A phenylalanine on a strand, beside a loop rich in valine and leucine, marks the binding site on this histidine kinase from unclassified candidate division Zixibacteria. The sequence shown may be a single domain of the protein, and its partner is a helical minibinder of 64 residues. Every structure and every verdict on binding here comes from computation, not experiment.

Target sequence: MKVSDILATKGRKVVSIETANTLKEAMDSIVTNKIGALLILKEKELVGIISERDLIRELHKTGESALGKKVGEVMTTNIVVGLPDDDIEEVEALMTKNRFRHLPIFDKGKVAGIVSIGDIVKLLAADRKTENRYLKDYITGKYPG

Starting binder: FLTFEMIERMGLEELRRQARRVARELREKGLTELGNHFESSADKGDEAIARFALRNALQWLQAY

Each variant is made from, and compared with, the best design so far, called the parent. All replacements are in the binder.

## Variant 1

Arg55, on binder helix 4, forms a salt bridge with target Glu90. What does Arg55Lys do?

Result: Predicted affinity is about the same, and the parent stays. The binder shifts, leaving Lys55 without a steady partner, so this particular bridge appears dispensable.

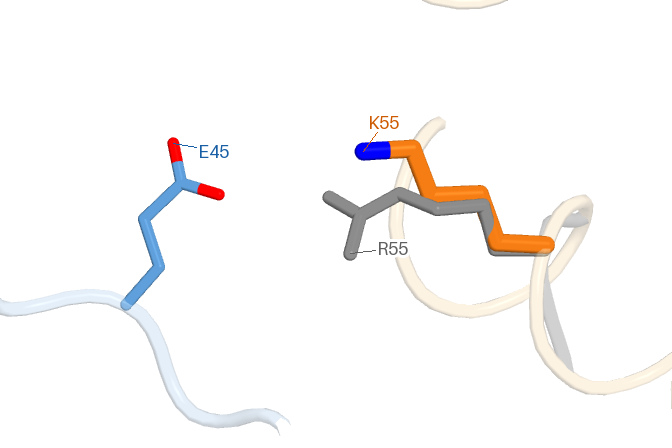
Arg55Lys and target Glu45, with the old binder laid onto the new pose (old side chain gray, new one orange, target residues blue). Dashes in these pictures mark polar contacts in a single prediction; a bond that most other predictions lack is treated as absent in the text.

## Variant 2

Gln59, also on helix 4, rests against target Leu83 and hydrogen-bonds to target Asp85. How does Gln59His fare?

Result: It draws level in the prediction and is not kept. His59 still touches Leu83 but loses the hydrogen bond, while binder Ile49 gains target Leu94. The bond may be worth little, or the changes may cancel.

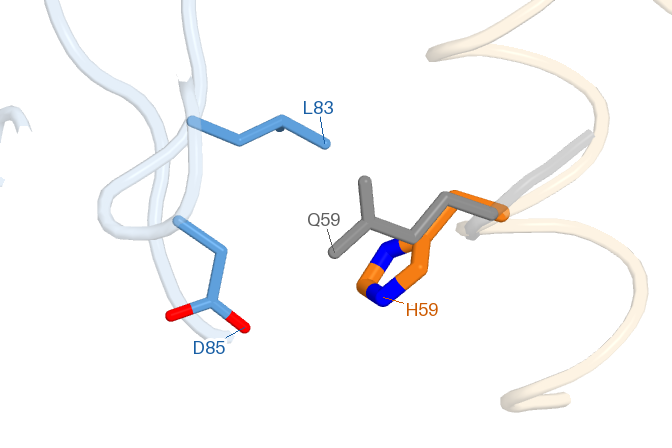
Gln59His beside target Leu83 and Asp85.

## Variant 3

What follows when Arg55His puts a ring in place of the arginine that pairs with target Glu90?

Result: Predicted affinity decreases, so Arg55 stays. The variant cannot be placed reliably on the target. Histidine is shorter than arginine or lysine and mostly neutral, which probably suits this acidic neighborhood less well.

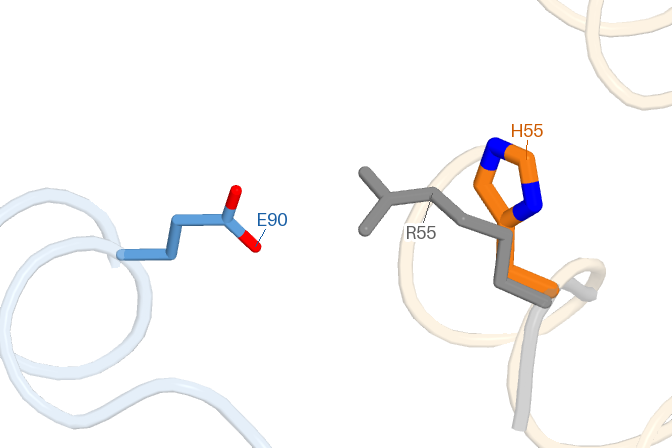
Arg55His with target Glu90.

## Variant 4

Ile49, on helix 4, lies against target Val80, Asn98 and Phe100. Does the more polar Ile49His change the prediction?

Result: Predicted affinity holds steady, and the parent is retained. In an altered pose, His49 meets target Leu83 and Phe106, binder Phe52 also reaches Phe106, and binder Trp60 hydrogen-bonds to the backbone of target Asn78. These contacts may offset those lost.

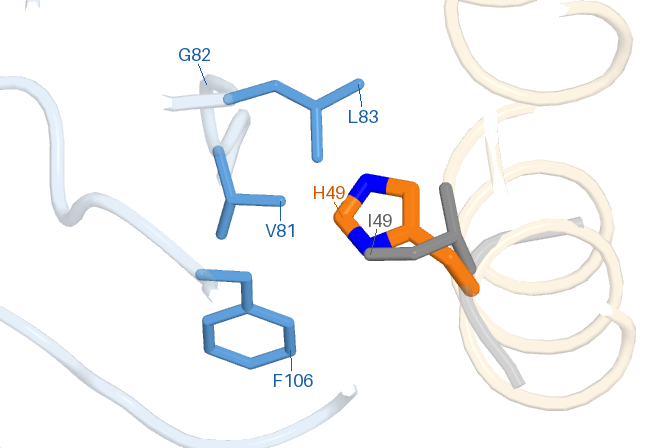
Ile49His with target Val81, Gly82, Leu83 and Phe106, the old binder overlaid on the new pose.

## Variant 5

The ring of Phe52, on helix 4, sits among target Val80, Asp86, Val91 and Leu94. What happens when Phe52Val shrinks it?

Result: The two designs rank alike in the prediction, and Phe52 remains. The binder moves, bringing Val52 against target Val81 and Phe106. One hydrophobic contact seems to substitute for another, which says little about valine in the original pocket.

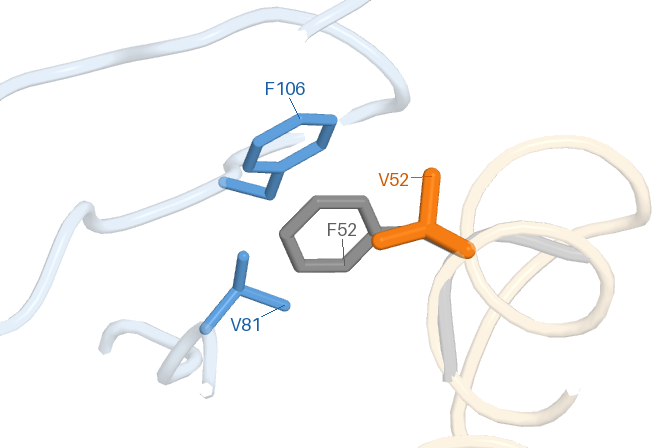
Phe52Val with target Val81 and Phe106, the old binder overlaid on the new pose.

## Variant 6

His37, on helix 3, touches target Leu46, Ile79 and Val81 and hydrogen-bonds to the Leu46 backbone. How does His37Asn compare?

Result: It comes out behind in the prediction and is dropped. No dependable pose emerges. Asparagine can also form hydrogen bonds, so the reach and packing surface of the ring probably matter.

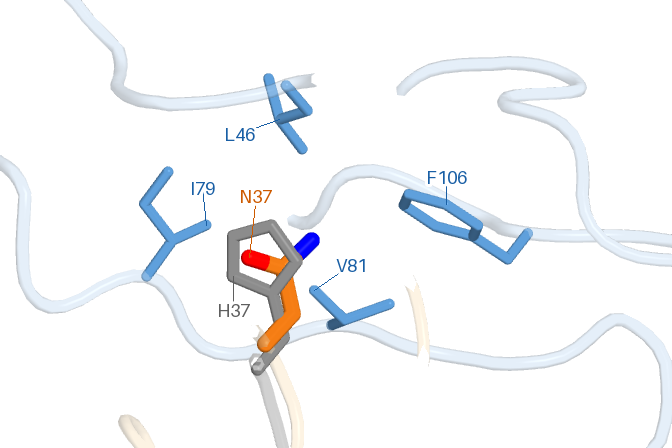
His37Asn with target Leu46, Ile79, Val81 and Phe106.

## Variant 7

Ala48, on helix 4, only grazes target Leu94. What does the much bulkier Ala48Trp bring?

Result: Predicted affinity is essentially unchanged, and alanine stays. Trp48 lies against target Phe106 in a shifted pose, so the bulk seems to be accommodated by moving the binder, with no net benefit.

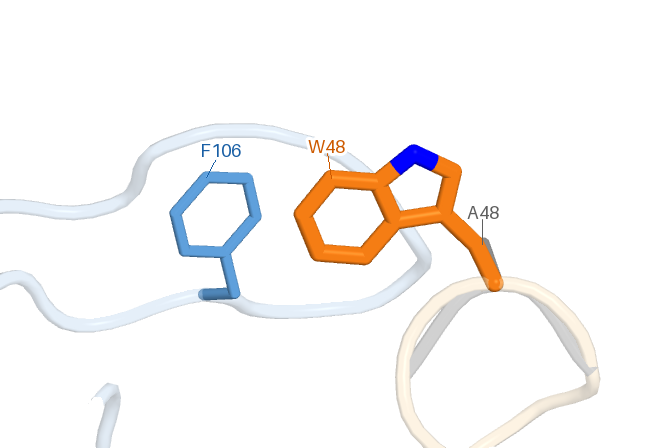
Ala48Trp with target Phe106, the old binder overlaid on the new pose.

## Variant 8

His37Asp places an acid where histidine contacts target Leu46, Ile79 and Val81. Where does it rank?

Result: Predicted affinity decreases sharply, and His37 is kept. The variant has no convincing bound arrangement. Like asparagine, aspartate lacks the ring, and it probably pays an extra price for burying a charge among hydrophobic side chains.

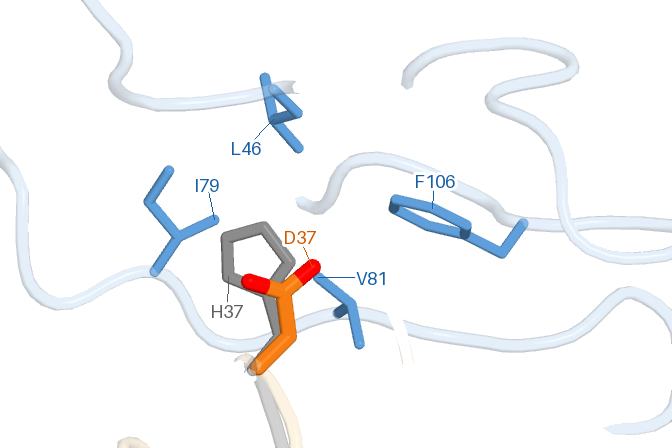
His37Asp laid onto the parent's pose, with target Leu46, Ile79, Val81 and Phe106.

## Variant 9

Leu34, on helix 3, leans on target Phe106. What is the effect of Leu34Arg?

Result: This variant falls far behind in the prediction and is discarded. Its position on the target is uncertain. A compact hydrophobic side chain likely fits against the phenyl ring better than a long, charged one that needs water.

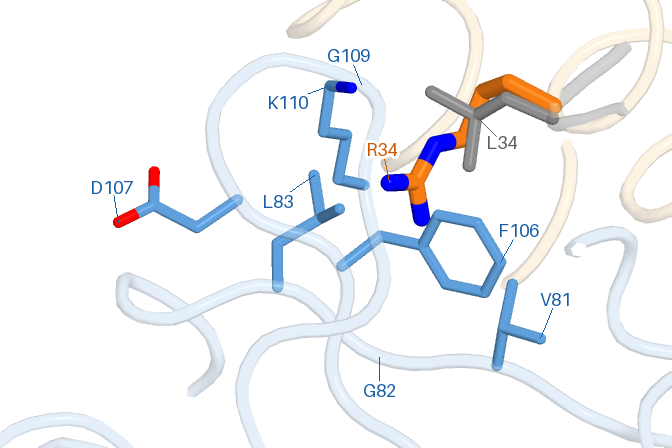
Leu34Arg laid onto the parent's pose, with target residues including Val81, Leu83, Phe106 and Lys110.

## Variant 10

Glu33, on helix 3, lies along target Glu45, Leu46 and Phe106 and hydrogen-bonds to the Leu46 backbone. How does Glu33Trp perform?

Result: Predicted affinity decreases, leaving the parent in place. No reliable pose is found. Tryptophan cannot accept a backbone hydrogen bond as glutamate can, and it may be too bulky beside this strand.

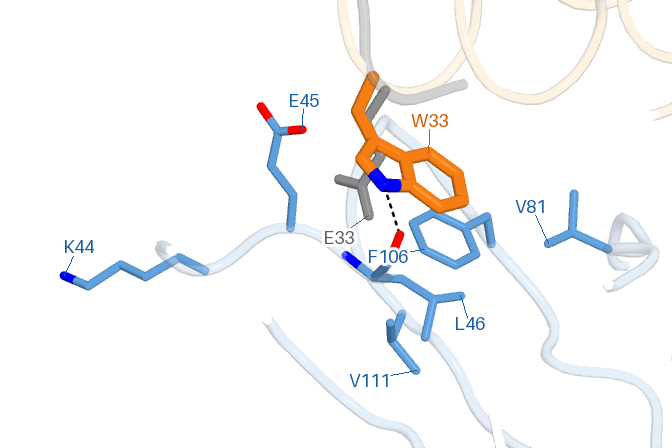
Glu33Trp with target Lys44, Glu45, Leu46, Val81, Phe106 and Val111.

## Variant 11

Binder Lys44, on helix 3, touches target Asn78. What happens when Lys44Gly removes the side chain?

Result: Predicted affinity increases, and this variant becomes the parent. Gly44 hardly reaches Asn78, while binder Ser41 gains contact with target Val80. The helix may settle differently against the target loop, though the contacts do not fully explain the gain.

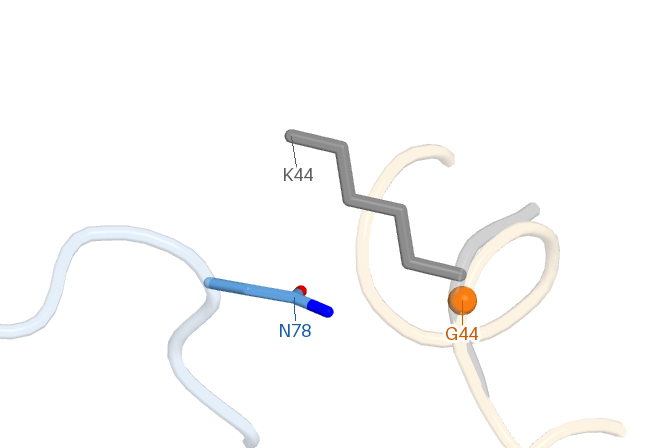
Lys44Gly beside target Asn78.

## Variant 12

Asp46, in the loop between binder helices 3 and 4, forms a salt bridge with target Lys97. What does Asp46Gly do?

Result: It comes out far behind in the prediction, so Asp46 stays. The complex has no trustworthy pose. Glycine may loosen the loop that positions both helices, so the missing charge need not be the cause.

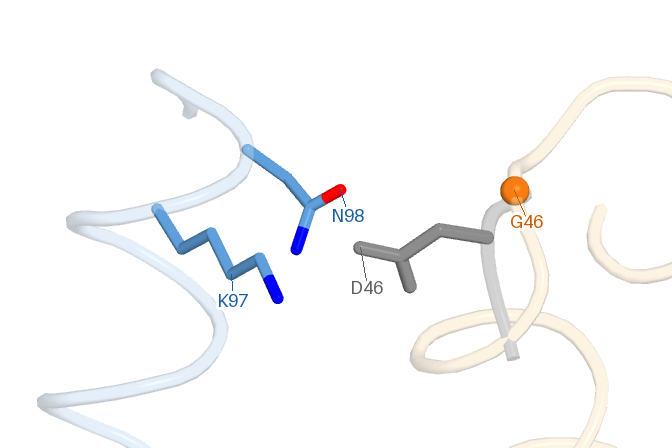
Asp46Gly with target Lys97 and Asn98.

## Variant 13

In the parent, Glu33 contacts target Glu45, Phe106 and the Leu46 backbone, and Ser40 on the same helix skims target Asn78. Ile49 meets target Val80 and Asn98, and Arg55 pairs with target Glu90. How does Glu33Ala/Ser40Met/Ile49Met/Arg55Gly fare?

Result: Predicted affinity decreases greatly, and none of the replacements is kept. No pose is well supported. Losing both the backbone hydrogen bond and the positive side chain is a plausible cause, but no single replacement can be blamed.

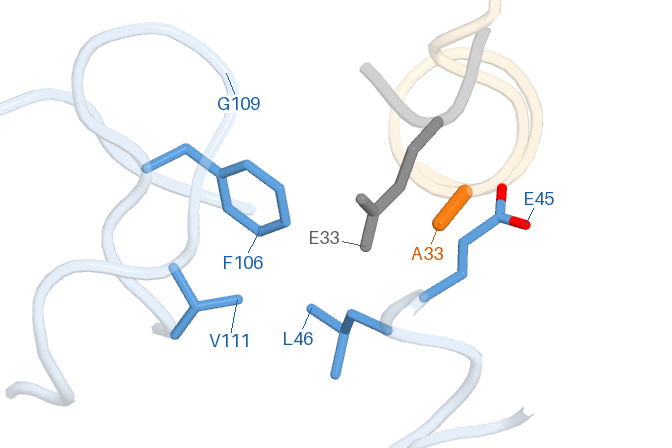
Glu33Ala with target Glu45, Leu46, Phe106, Gly109 and Val111.

## Variant 14

Trp60, on helix 4, covers target Leu83, Asp107 and Lys108. What comes of the smaller Trp60Thr?

Result: Predicted affinity increases greatly, making this the new parent. Thr60 merely brushes Leu83, and binder Gln59 regains its hydrogen bond to target Asp85. The large ring may have hindered the seating of the helix despite its contacts.

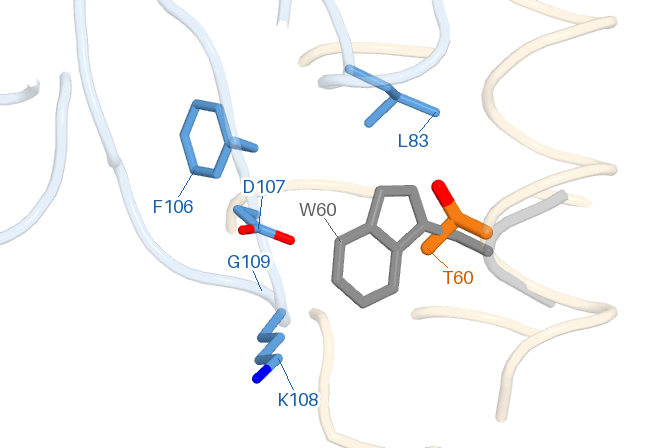
Trp60Thr with target Leu83, Phe106, Asp107, Lys108 and Gly109.

## Variant 15

On helix 3, Ser41 touches target Val80 and Gly44 grazes target Asn78. At the binder's ends, Phe1 has no steady contact and Tyr64 hydrogen-bonds to the backbone of target Lys108. Where does Phe1Ser/Ser41Met/Gly44Lys/Tyr64Gln rank?

Result: It comes out ahead in the prediction, and all its replacements are carried forward. Met41 spans target Val80 and Val81, the restored Lys44 meets Asn78, and binder Phe38 gains target Leu83. Ser1 and Gln64 make no steady contact, binder Ser40 loses a hydrogen bond to Asn78, and binder Gln59 leaves Leu83. Methionine on the valines is a plausible contributor, but its effect is not isolated. Glycine at position 44 is evidently not required.

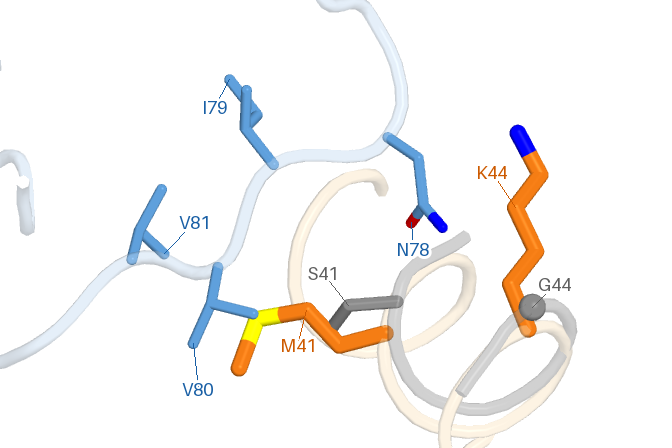
Ser41Met and Gly44Lys with target Asn78, Ile79, Val80 and Val81.

## Variant 16

Binder Arg55 still pairs with target Glu90. What does Arg55Lys do in this parent?

Result: Predicted affinity stays about level, and arginine is retained. This time lysine keeps the salt bridge, although binder His37 loses contact with target Ile79. Either long, positive side chain seems to serve.

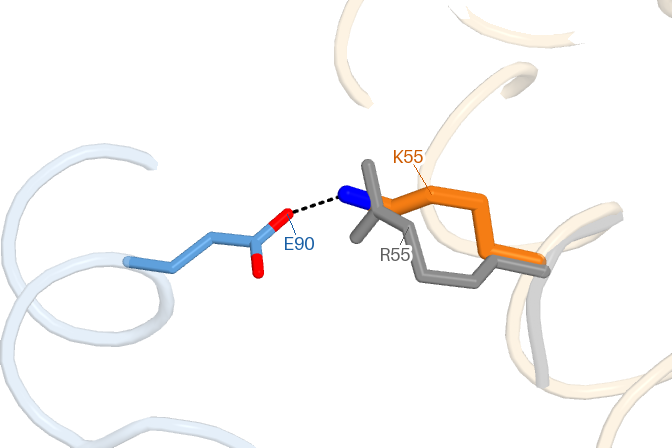
Arg55Lys with target Glu90.

## Variant 17

Binder Asp46 now hydrogen-bonds to target Asn98 as well as pairing with target Lys97. How does Asp46Gln compare?

Result: The prediction is roughly a tie, so the parent stands. Gln46 holds neither contact. This suggests that glycine's earlier cost comes more from loop flexibility than from the lost bridge, although the parents differ.

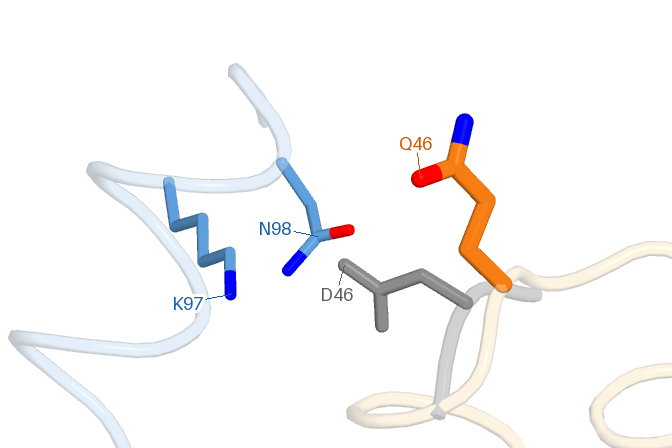
Asp46Gln with target Lys97 and Asn98.

## Variant 18

Arg24 on helix 2, and Gly35 and Asp43 on helix 3, have no steady target partners, while Gln59 hydrogen-bonds to target Asp85. What does Arg24Lys/Gly35Ala/Asp43Glu/Gln59Arg change?

Result: Predicted affinity is much the same, and the set is not adopted. Arg59 forms a salt bridge with target Asp86, and the other new residues stay out of steady contact. One polar interaction probably stands in for another.

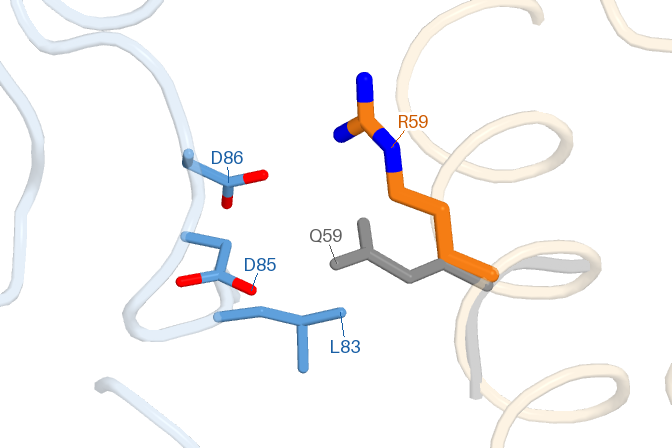
Gln59Arg with target Leu83, Asp85 and Asp86.

## The final design

Variant 15 is the best overall, far ahead of the start in the prediction and with a confidently modelled interface. Its net changes are Phe1Ser/Ser41Met/Trp60Thr/Tyr64Gln.

Final binder: SLTFEMIERMGLEELRRQARRVARELREKGLTELGNHFESMADKGDEAIARFALRNALQTLQAQ

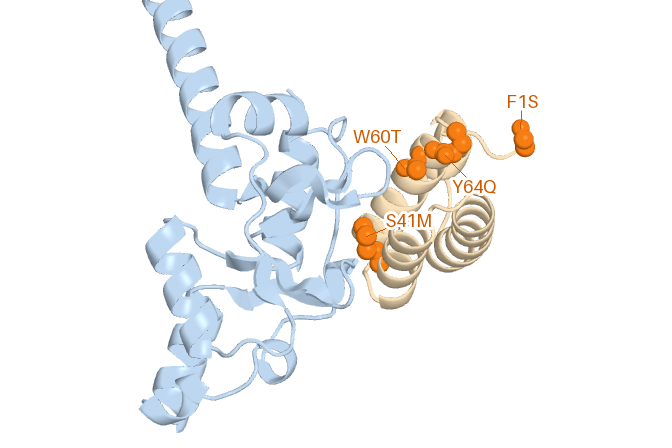
The final complex, with the target pale blue, the binder pale orange and side chains that differ from the start as orange spheres.

## What the target wants

On binder helix 3, the predictions favor Glu33 and His37 hydrogen-bonding to the backbone of target Leu46, and hydrophobic Leu34 against target Phe106. In the best design, binder Phe38 and Met41 add nonpolar cover over target Val80, Val81 and Leu83.

On helix 4, hydrophobic Ile49 and Phe52 meet target Val80 and Leu94, though the alternatives tried rank similarly in shifted poses. The predictions favor arginine or lysine at binder position 55, near target Glu90, and strongly prefer small threonine to tryptophan at 60. Position 59 accepts several polar side chains.

In the binder, they argue against asparagine or especially aspartate at 37, arginine at 34, tryptophan at 33, histidine at 55, and glycine in the connecting loop at 46.